# Side-chain replacements in a nanobody against phosphoribosyl-ATP pyrophosphatase

The target was phosphoribosyl-ATP pyrophosphatase from a Planctomycetales bacterium.

Target sequence: MNESLQVLRRLANVIDQRYRQRPPDSYTTLLFNSGPENIVAKFSEEAAELVEAAREEKGPQGAGRAERVRDEAADVLFHLLVLLRDAQVPLDDVCQELVRREGQSGLTPPPPSDPS

Starting nanobody, numbered sequentially: QVQLVESGGGSAQPGGSLRLSCAVSGSLSRNTLLGWFRQAPGKQRELVARILADGSATNYADSVKGRFTISRDNGWNTVYLQSNSLKPEDSAVYYCNVNRDYNVLSPSGNYWGQGTQVTVSS

Modelled complex:
């Protein structure tokens, strides 16, 4: 298992804590208090920045573009998690939808159910 | 590696105005949180005002709402606090603050200036 992928779960948990507690000095609190239209606008802005960075990879501009795409992608992931929390959609639900789609493609048989 | 330099503090009469400035050096993103805090003798440091570096959101302490305005200058990474209708209870050391910890998992993003004294005579 890739340990770096677990950071998304930790981030979603911290964002949930910020949603519930609304500490006054937190950026996330500013976003949640500003309302869903601003949260959507911030996500659109970050997505546009990522698209712009990705398009720059076609030029000869060298070593910095991969790092910019990485940084903008991290911003997109963060703001996606904020948007999901505001909409009351857990990250795990999104992941389970992707799992459901994988099973429907027929690429892999469904795993046996594990009794709990 | 963010450096903060406050200016504009000093003495004022009740009902007067002061404009505090904070020059911010270092690499900032549009999602960096800028702000002003203050601390009077014997009291805890308290938030005065916050602004997102891209200017899209602000927040004020109830005690200053309607009297103080936070703003910023895109060109020079400067944050301002326009402090109007000053009262003796506004007397404090005012600190500029930058918080780059919006991802919450970043190593550290909380930077403070040295403070500037505001004194409102009674």
């Amino acid at each position: 298992m890739n340990e770096s992928l677990q950071v998304l779960r930790r981030l979603a948990n911290v964002i949930d804590q910020r949603y519930r507690q609304r500490p006054p000095d937190s950026y996330t609190t500013l976003l949640f208090n500003s309302g869903p239209e601003n949260i959507v606008a911030k996500f659109s802005e970050e997505a546009a920045e990522l698209v712009e960075a990705a398009r720059e990879e076609k030029g000869p501009q060298g070593a910095g573009r991969a790092e910019r795409v990485r940084d903008e992608a991290a911003d997109v992931l963060f703001h996606l998690l904020v948007l999901l929390r505001d909409a009351q959609v857990p990250l795990d639900d999104v992941c389970q939808e992707l799992v459901r789609r994988e099973g429907q493609s027929g690429l892999t048989p469904p795993p046996p159910s594990d009794p709990s | 590696q963010v450096q903060l330099v406050e200016s504009g503090g000093g003495s004022a009469q009740p009902g007067g105005s002061l404009r505090l400035s904070c020059a911010v050096s270092g690499s900032l993103s549009r999602n960096t949180l800028l702000g002003w805090f203050r601390q009077a003798p014997g009291k805890q440091r308290e938030l005065v005002a916050r602004i997102l570096a891209d200017g899209s959101a602000t927040n004020y302490a109830d005690s200053v709402k309607g009297r103080f305005t936070i703003s910023r200058d895109n060109g020079w990474n400067t944050v301002y606090l326009q402090s109007n209708s000053l009262k003796p209870e506004d007397s404090a050391v005012y600190y500029c603050n930058v918080n780059r910890d919006y991802n919450v998992l970043s190593p550290s993003g909380n930077y403070w200036g040295q403070g500037t004294q505001v004194t409102v005579s009674s």

All structures and binding effects were predicted from modelled interfaces, not measured.

## Step 1: alanine 57 to isoleucine, valine 104 to proline

These residues lay in CDR2 and CDR3 of a nanobody that could not be reliably placed on the target. The variant's predicted hold was firmer, making it the current lead. Ile57 rested on target Leu30, Ser34 and Asn38, and Pro104 on Leu11, Val14 and Phe78. Either or both may have supplied a hydrophobic anchor.

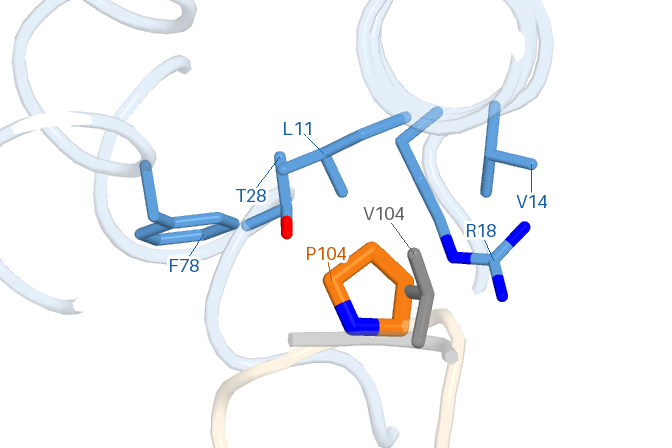
Valine 104 to proline near target Leu11, Val14 and Phe78, with the old side chain gray, the new orange and the target blue. In every panel, a dashed line is a polar contact in that particular model; some don't hold up in repeat predictions, and the text doesn't count them.

## Step 2: tyrosine 102 to phenylalanine, proline 104 to leucine

In CDR3, Tyr102 had touched target Tyr27, Phe78 and His79 and hydrogen-bonded to Asp75, while Pro104 covered its hydrophobic patch. Predicted binding was preserved, and the lead stood. Phe102 lost Asp75's hydrogen bond and His79, and Leu104 lost Phe78. A new bond from binder Arg50 to the target's Asp25 backbone perhaps compensated.

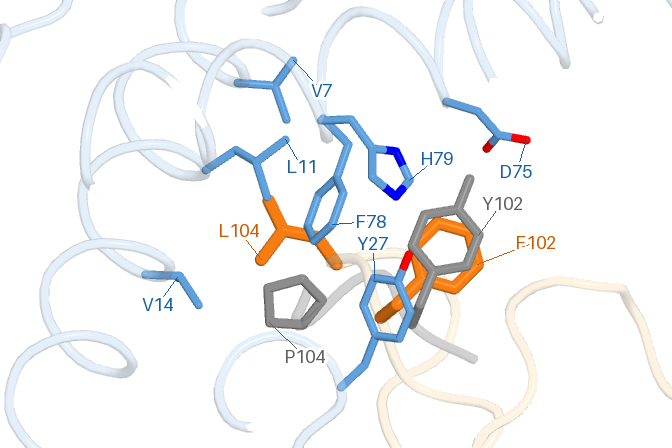
Tyrosine 102 to phenylalanine and proline 104 to leucine near target Tyr27, Asp75 and Phe78.

## Step 3: asparagine 59 to proline, tyrosine 102 to phenylalanine, leucine 105 to valine

Asn59 in CDR2 had grazed target Leu30 and Asn33, Tyr102 had bonded to Asp75, and Leu105 in CDR3 had touched Leu11. Modelling suggested looser binding, and the variant was dropped. No reliable placement emerged. Since Phe102 had been tolerated before, suspicion fell on proline's backbone constraint or valine's shorter reach.

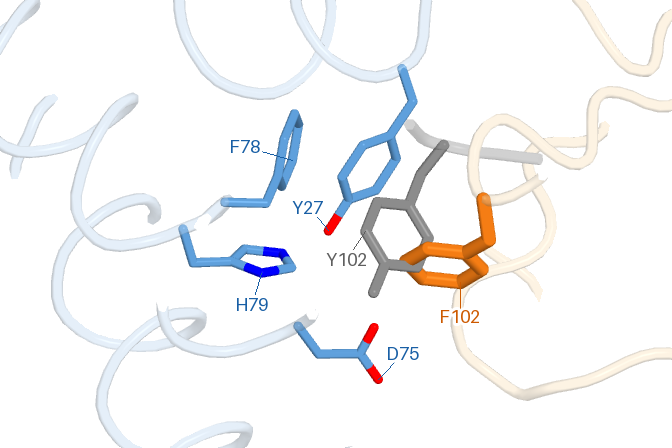
Tyrosine 102 to phenylalanine, laid onto the earlier pose, near target Tyr27 and Asp75.

## Step 4: asparagine 59 to glutamate

Asn59 had only just reached target Leu30 and Asn33. With this single replacement, the predicted interaction was strengthened, giving a new lead. Glu59 lay against Asn33 and hydrogen-bonded to it, probably helped by its extra length.

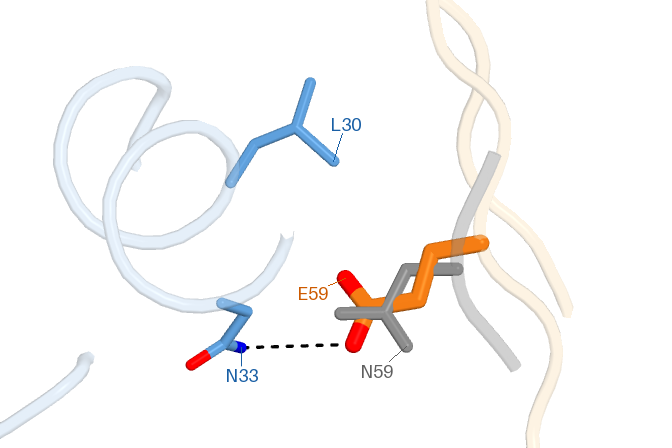
Asparagine 59 to glutamate near target Leu30 and Asn33.

## Step 5: leucine 33 to methionine, arginine 50 to glutamine

Leu33 in CDR1 had touched target Tyr27, and Arg50 in CDR2 had contacted Leu30 and bonded to the Pro24 and Ser26 backbone. The binding outlook was likely positive, and both replacements were kept. Met33 spread across Asp25, Ser26, Tyr27 and Leu30, Gln50 retained the Pro24 bond, and binder Ser56 and Ile57 reached target Lys42. Flexible methionine may have fitted this loop-to-helix junction better, though its share was not isolated.

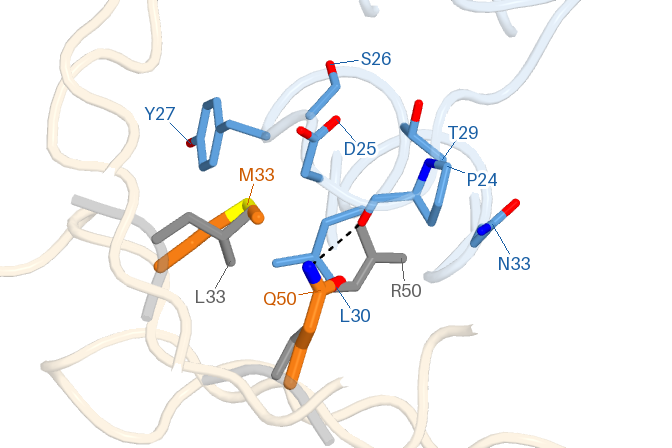
Leucine 33 to methionine and arginine 50 to glutamine near target Pro24, Tyr27 and Leu30.

## Step 6: arginine 30 to tyrosine, proline 104 to leucine

Arg30 in CDR1 had formed salt bridges with target Glu45 and Glu46 and touched Glu49, while Pro104 sat on Leu11, Val14 and Phe78. The predicted outcome was a large loss, and the pair was discarded. The model found no dependable arrangement. Removing a positive charge facing three glutamates was a plausible cause, though Leu104 may have contributed.

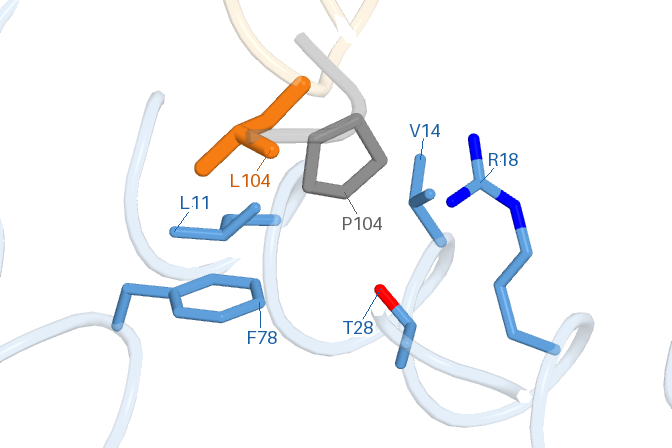
Proline 104 to leucine near target Leu11, Val14 and Phe78.

## Step 7: arginine 30 to glutamine, serine 56 to glutamine

Arg30 had faced those glutamates, and Ser56 in CDR2 had hydrogen-bonded to target Lys42. Against the current lead, the predicted hold was far looser, so neither replacement stayed. Gln30 bonded only to Glu49, Gln56 merely brushed Glu45, and binder Ile57 left Lys42. Lost charge pairing and lost lysine contacts probably shared the blame.

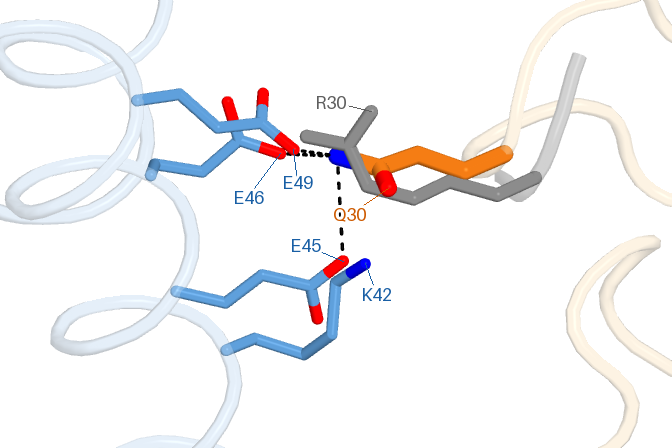
Arginine 30 to glutamine near target Glu45, Glu46 and Glu49.

## Step 8: arginine 30 to alanine, isoleucine 57 to asparagine, proline 104 to phenylalanine

Arg30 had paired with target glutamates, Ile57 had covered Leu30, Ser34, Asn38 and Lys42, and Pro104 had contacted Leu11, Val14 and Phe78. Predicted binding was greatly weakened, and the lead was unchanged. The variant could not be convincingly positioned, so the three replacements could not be told apart.

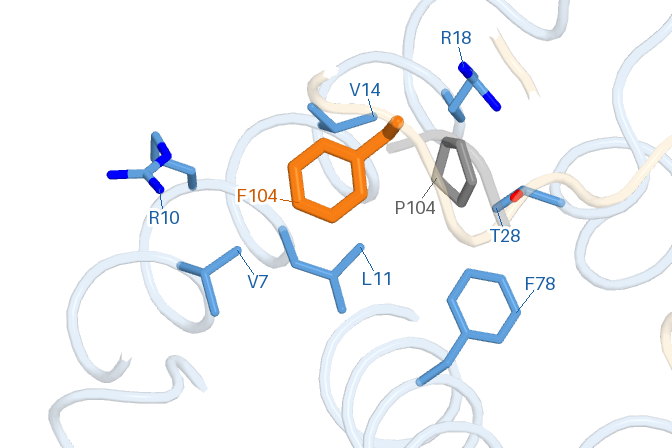
Proline 104 to phenylalanine near target Leu11, Val14 and Phe78.

## Step 9: tyrosine 102 to lysine, proline 104 to asparagine

Tyr102 had bonded to target Asp75 among aromatic neighbours, and Pro104 had shared Phe78 with it. Modelling suggested essentially unchanged binding, and the lead remained. Lys102 formed a salt bridge with Asp75, while Asn104 touched Arg18 and bonded to Ser26 and Thr28. Polar contacts apparently offset the lost hydrophobic ones.

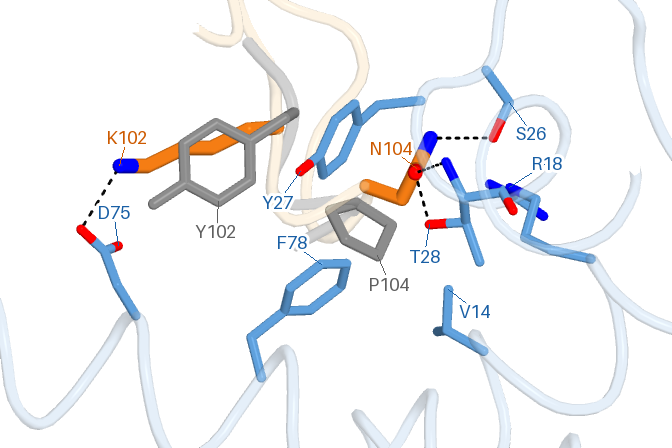
Tyrosine 102 to lysine and proline 104 to asparagine near target Ser26, Thr28 and Asp75.

## Step 10: asparagine 31 to isoleucine, tyrosine 102 to arginine

Asn31 in CDR1 had bonded to target Lys42 and Glu46, Tyr102 had bonded to Asp75, and both had touched Tyr27. The predicted interaction was preserved, and neither was adopted. Ile31 made no lasting contact, and Arg102 paired with Glu46 as binder Arg30 lost its salt bridges. One arginine may have substituted for the other.

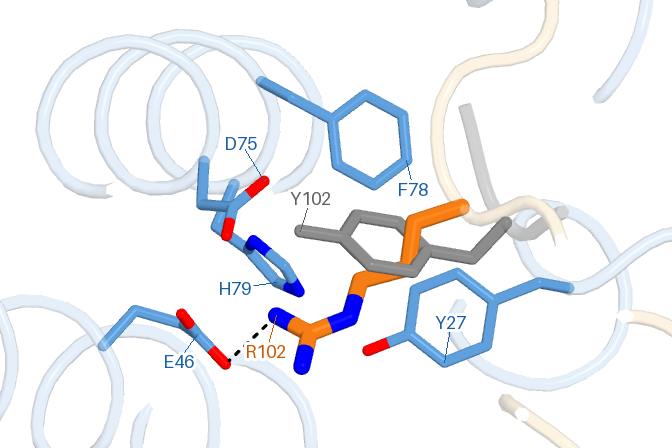
Tyrosine 102 to arginine near target Tyr27, Glu46 and Asp75.

## Step 11: tyrosine 102 to arginine, leucine 105 to phenylalanine

Tyr102 had engaged target Tyr27, Asp75, Phe78 and His79, whereas Leu105 had touched only Leu11. The binding outlook was likely positive, and this became the lead. Arg102 paired with Asp75, Phe105 covered Val7, Arg10 and Leu11, and binder Asn103 and Pro104 gained Phe78 and Arg18, respectively. The ring's broader coverage of the helix plausibly helped, although neither replacement was tested alone.

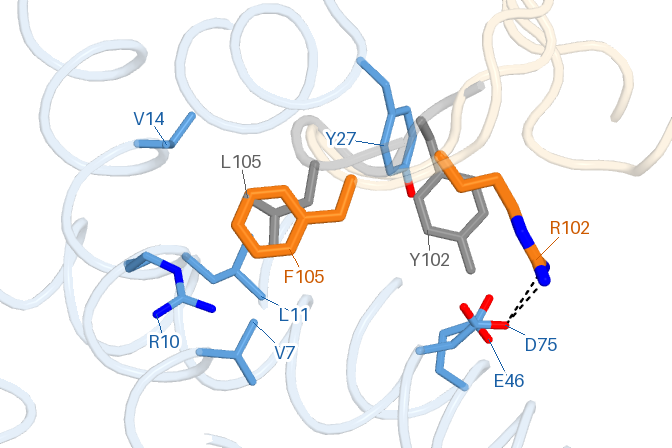
Tyrosine 102 to arginine and leucine 105 to phenylalanine near target Val7, Leu11 and Asp75.

## Step 12: asparagine 31 to phenylalanine, serine 106 to alanine

Asn31 had bonded to target Lys42 and Glu46, while Ser106 in CDR3 had no persistent partner. The predicted outcome was a loss, and both were set aside. Phe31 lay against Tyr27, Glu46, Asp75 and His79, and Ala106 remained unengaged. Binder Arg30 swung from Glu45 to Glu72 and Asp75, and Gln50 lost its Pro24 bond. This rearrangement may have cost more than it gained.

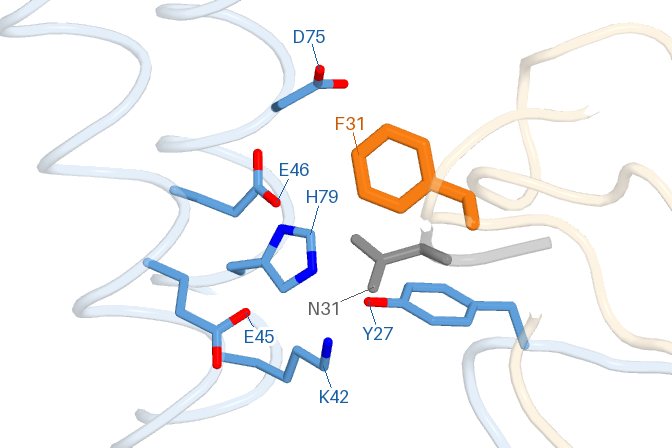
Asparagine 31 to phenylalanine near target Tyr27, Glu46 and Asp75.

## Step 13: proline 104 to leucine

Pro104 had touched target Leu11, Val14, Arg18 and Phe78. The variant's predicted hold was looser than the current lead's, so proline stayed. Leu104 kept only Leu11 and Phe78, and binder Asn103 lost Phe78. Proline's compact ring probably seated this loop better, although leucine had been tolerated alongside Phe102.

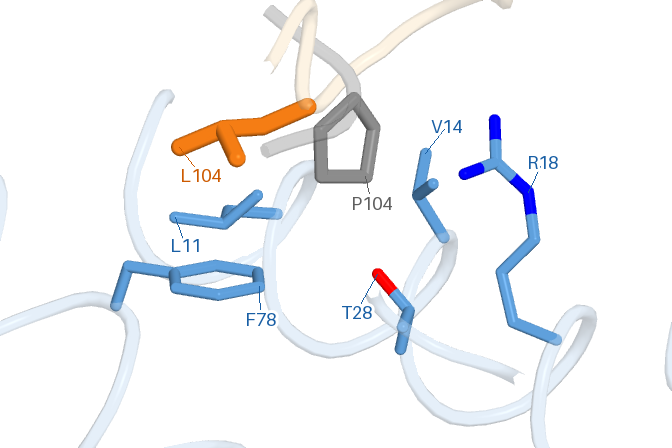
Proline 104 to leucine near target Val14, Arg18 and Phe78.

## Step 14: glutamate 59 to methionine

Glu59 had touched target Leu30 and hydrogen-bonded to Asn33. Predicted binding was preserved, and glutamate was retained. Met59 touched both without the bond, suggesting that reach mattered more than polarity.

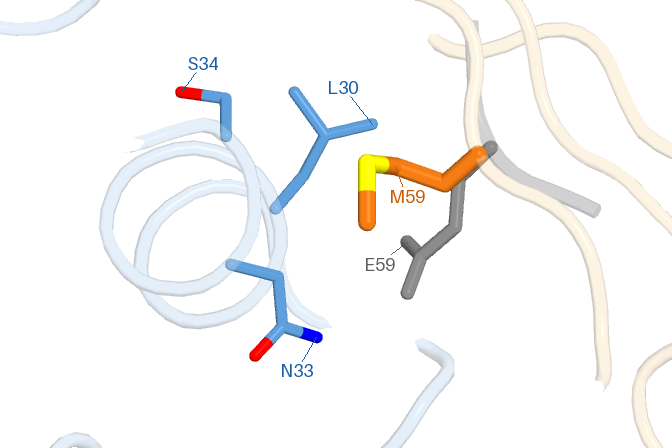
Glutamate 59 to methionine near target Leu30 and Asn33.

## Step 15: arginine 100 to asparagine, serine 108 to proline

Neither CDR3 residue had made a consistent target contact. Modelling suggested no real change in binding, and the lead stood. Asn100 stayed clear, Pro108 met target Asp25, and binder Asp101 bonded to the Tyr27 backbone. These gains were apparently offset as Arg102, Asn103 and Pro104 lost target Asp75, Phe78 and Val14, respectively.

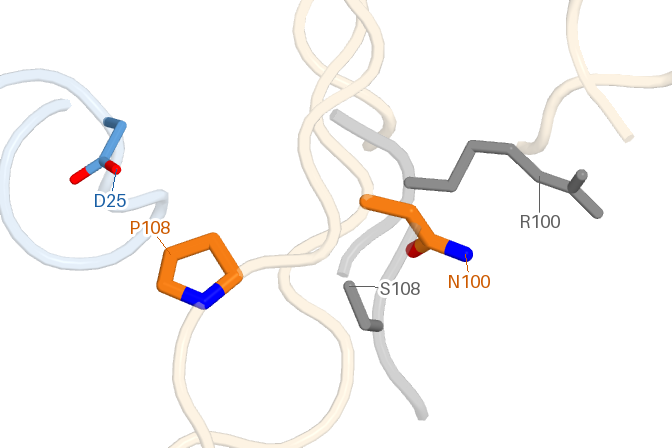
Arginine 100 to asparagine and serine 108 to proline, with the old binder laid onto the new pose, near target Asp25.

## Step 16: asparagine 31 to serine, asparagine 99 to glycine, phenylalanine 105 to leucine

Asn31 had bonded to target Lys42 and Glu46, Asn99 in CDR3 had bonded to the Asp25 backbone, and Phe105 had covered Val7, Arg10 and Leu11. The predicted interaction was severely weakened, and the variant was dropped. Ser31 only skimmed Tyr27, Gly99 made no stable contact, and Leu105 traded Val7 for Val14. Since Asn31's bonds had proved dispensable earlier, the CDR3 replacements seemed likelier causes.

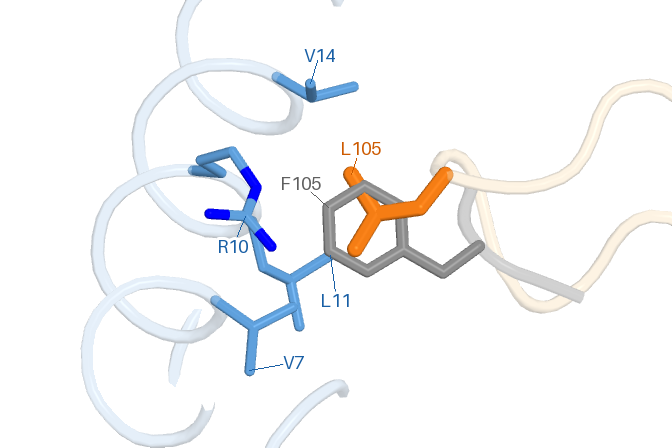
Phenylalanine 105 to leucine near target Val7, Arg10, Leu11 and Val14.

## Step 17: asparagine 31 to phenylalanine, arginine 100 to asparagine, serine 108 to proline

Asn31 had engaged target Tyr27, Lys42 and Glu46, while Arg100 and Ser108 had no regular partners. The binding outlook was likely positive, and all three were kept. Pro108 met Asp25, and binder Thr32 and Asp101 engaged Tyr27, while Arg30 lost Glu45. Phe31 and Asn100 made no lasting contact. Adding Phe31 to the previously neutral pair evidently helped in the model, but the contacts did not explain why.

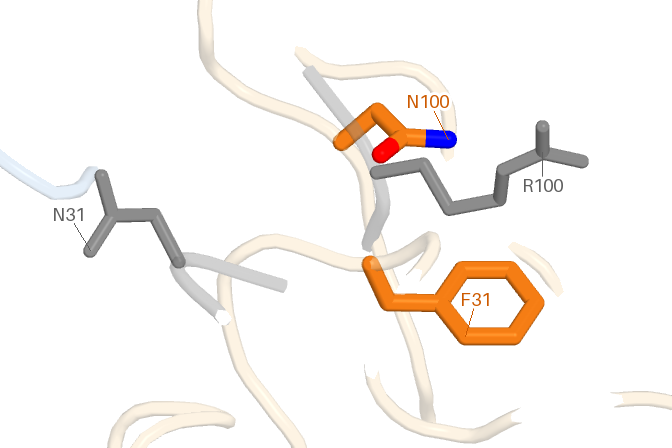
Asparagine 31 to phenylalanine and arginine 100 to asparagine, with the old binder laid onto the new pose and no target residue close enough to draw.

## The final design and the target's preferences

Step 17 gave the best design, with a confidently modelled interface and far better predicted binding than the start.

Final sequence: QVQLVESGGGSAQPGGSLRLSCAVSGSLSRFTMLGWFRQAPGKQRELVAQILADGSITEYADSVKGRFTISRDNGWNTVYLQSNSLKPEDSAVYYCNVNNDRNPFSPPGNYWGQGTQVTVSS

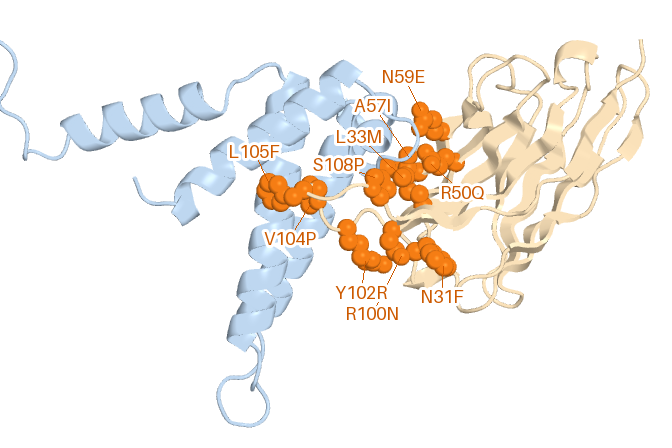
The final complex, with the target pale blue, the binder pale orange and side chains differing from the start as orange spheres.

The predictions favored hydrophobic cover on two target surfaces. Compact Pro104 and aromatic Phe105 suited the patch around Val7, Leu11, Val14 and Phe78, while Met33, Leu52 and Ile57 gathered around Tyr27 and Leu30.

They also favored polar partners for the target's Pro24 to Tyr27 stretch, supplied by Gln50, Asn99, Asp101 and Asn110, with Phe37 and Pro108 lying against it. Acidic Asp54 and small, polar Ser56 met target Lys42. Position 59 needed enough length to reach Asn33, whereas position 102 tolerated aromatic or basic residues.

The models argued against leucine at 104 and, less directly, against shrinking 99 or 105 or making 57 polar. Every variant lacking Arg30 fared much worse in prediction, but each carried other replacements and Arg30 was absent from the final contacts, so keeping it was prudent rather than shown to be essential.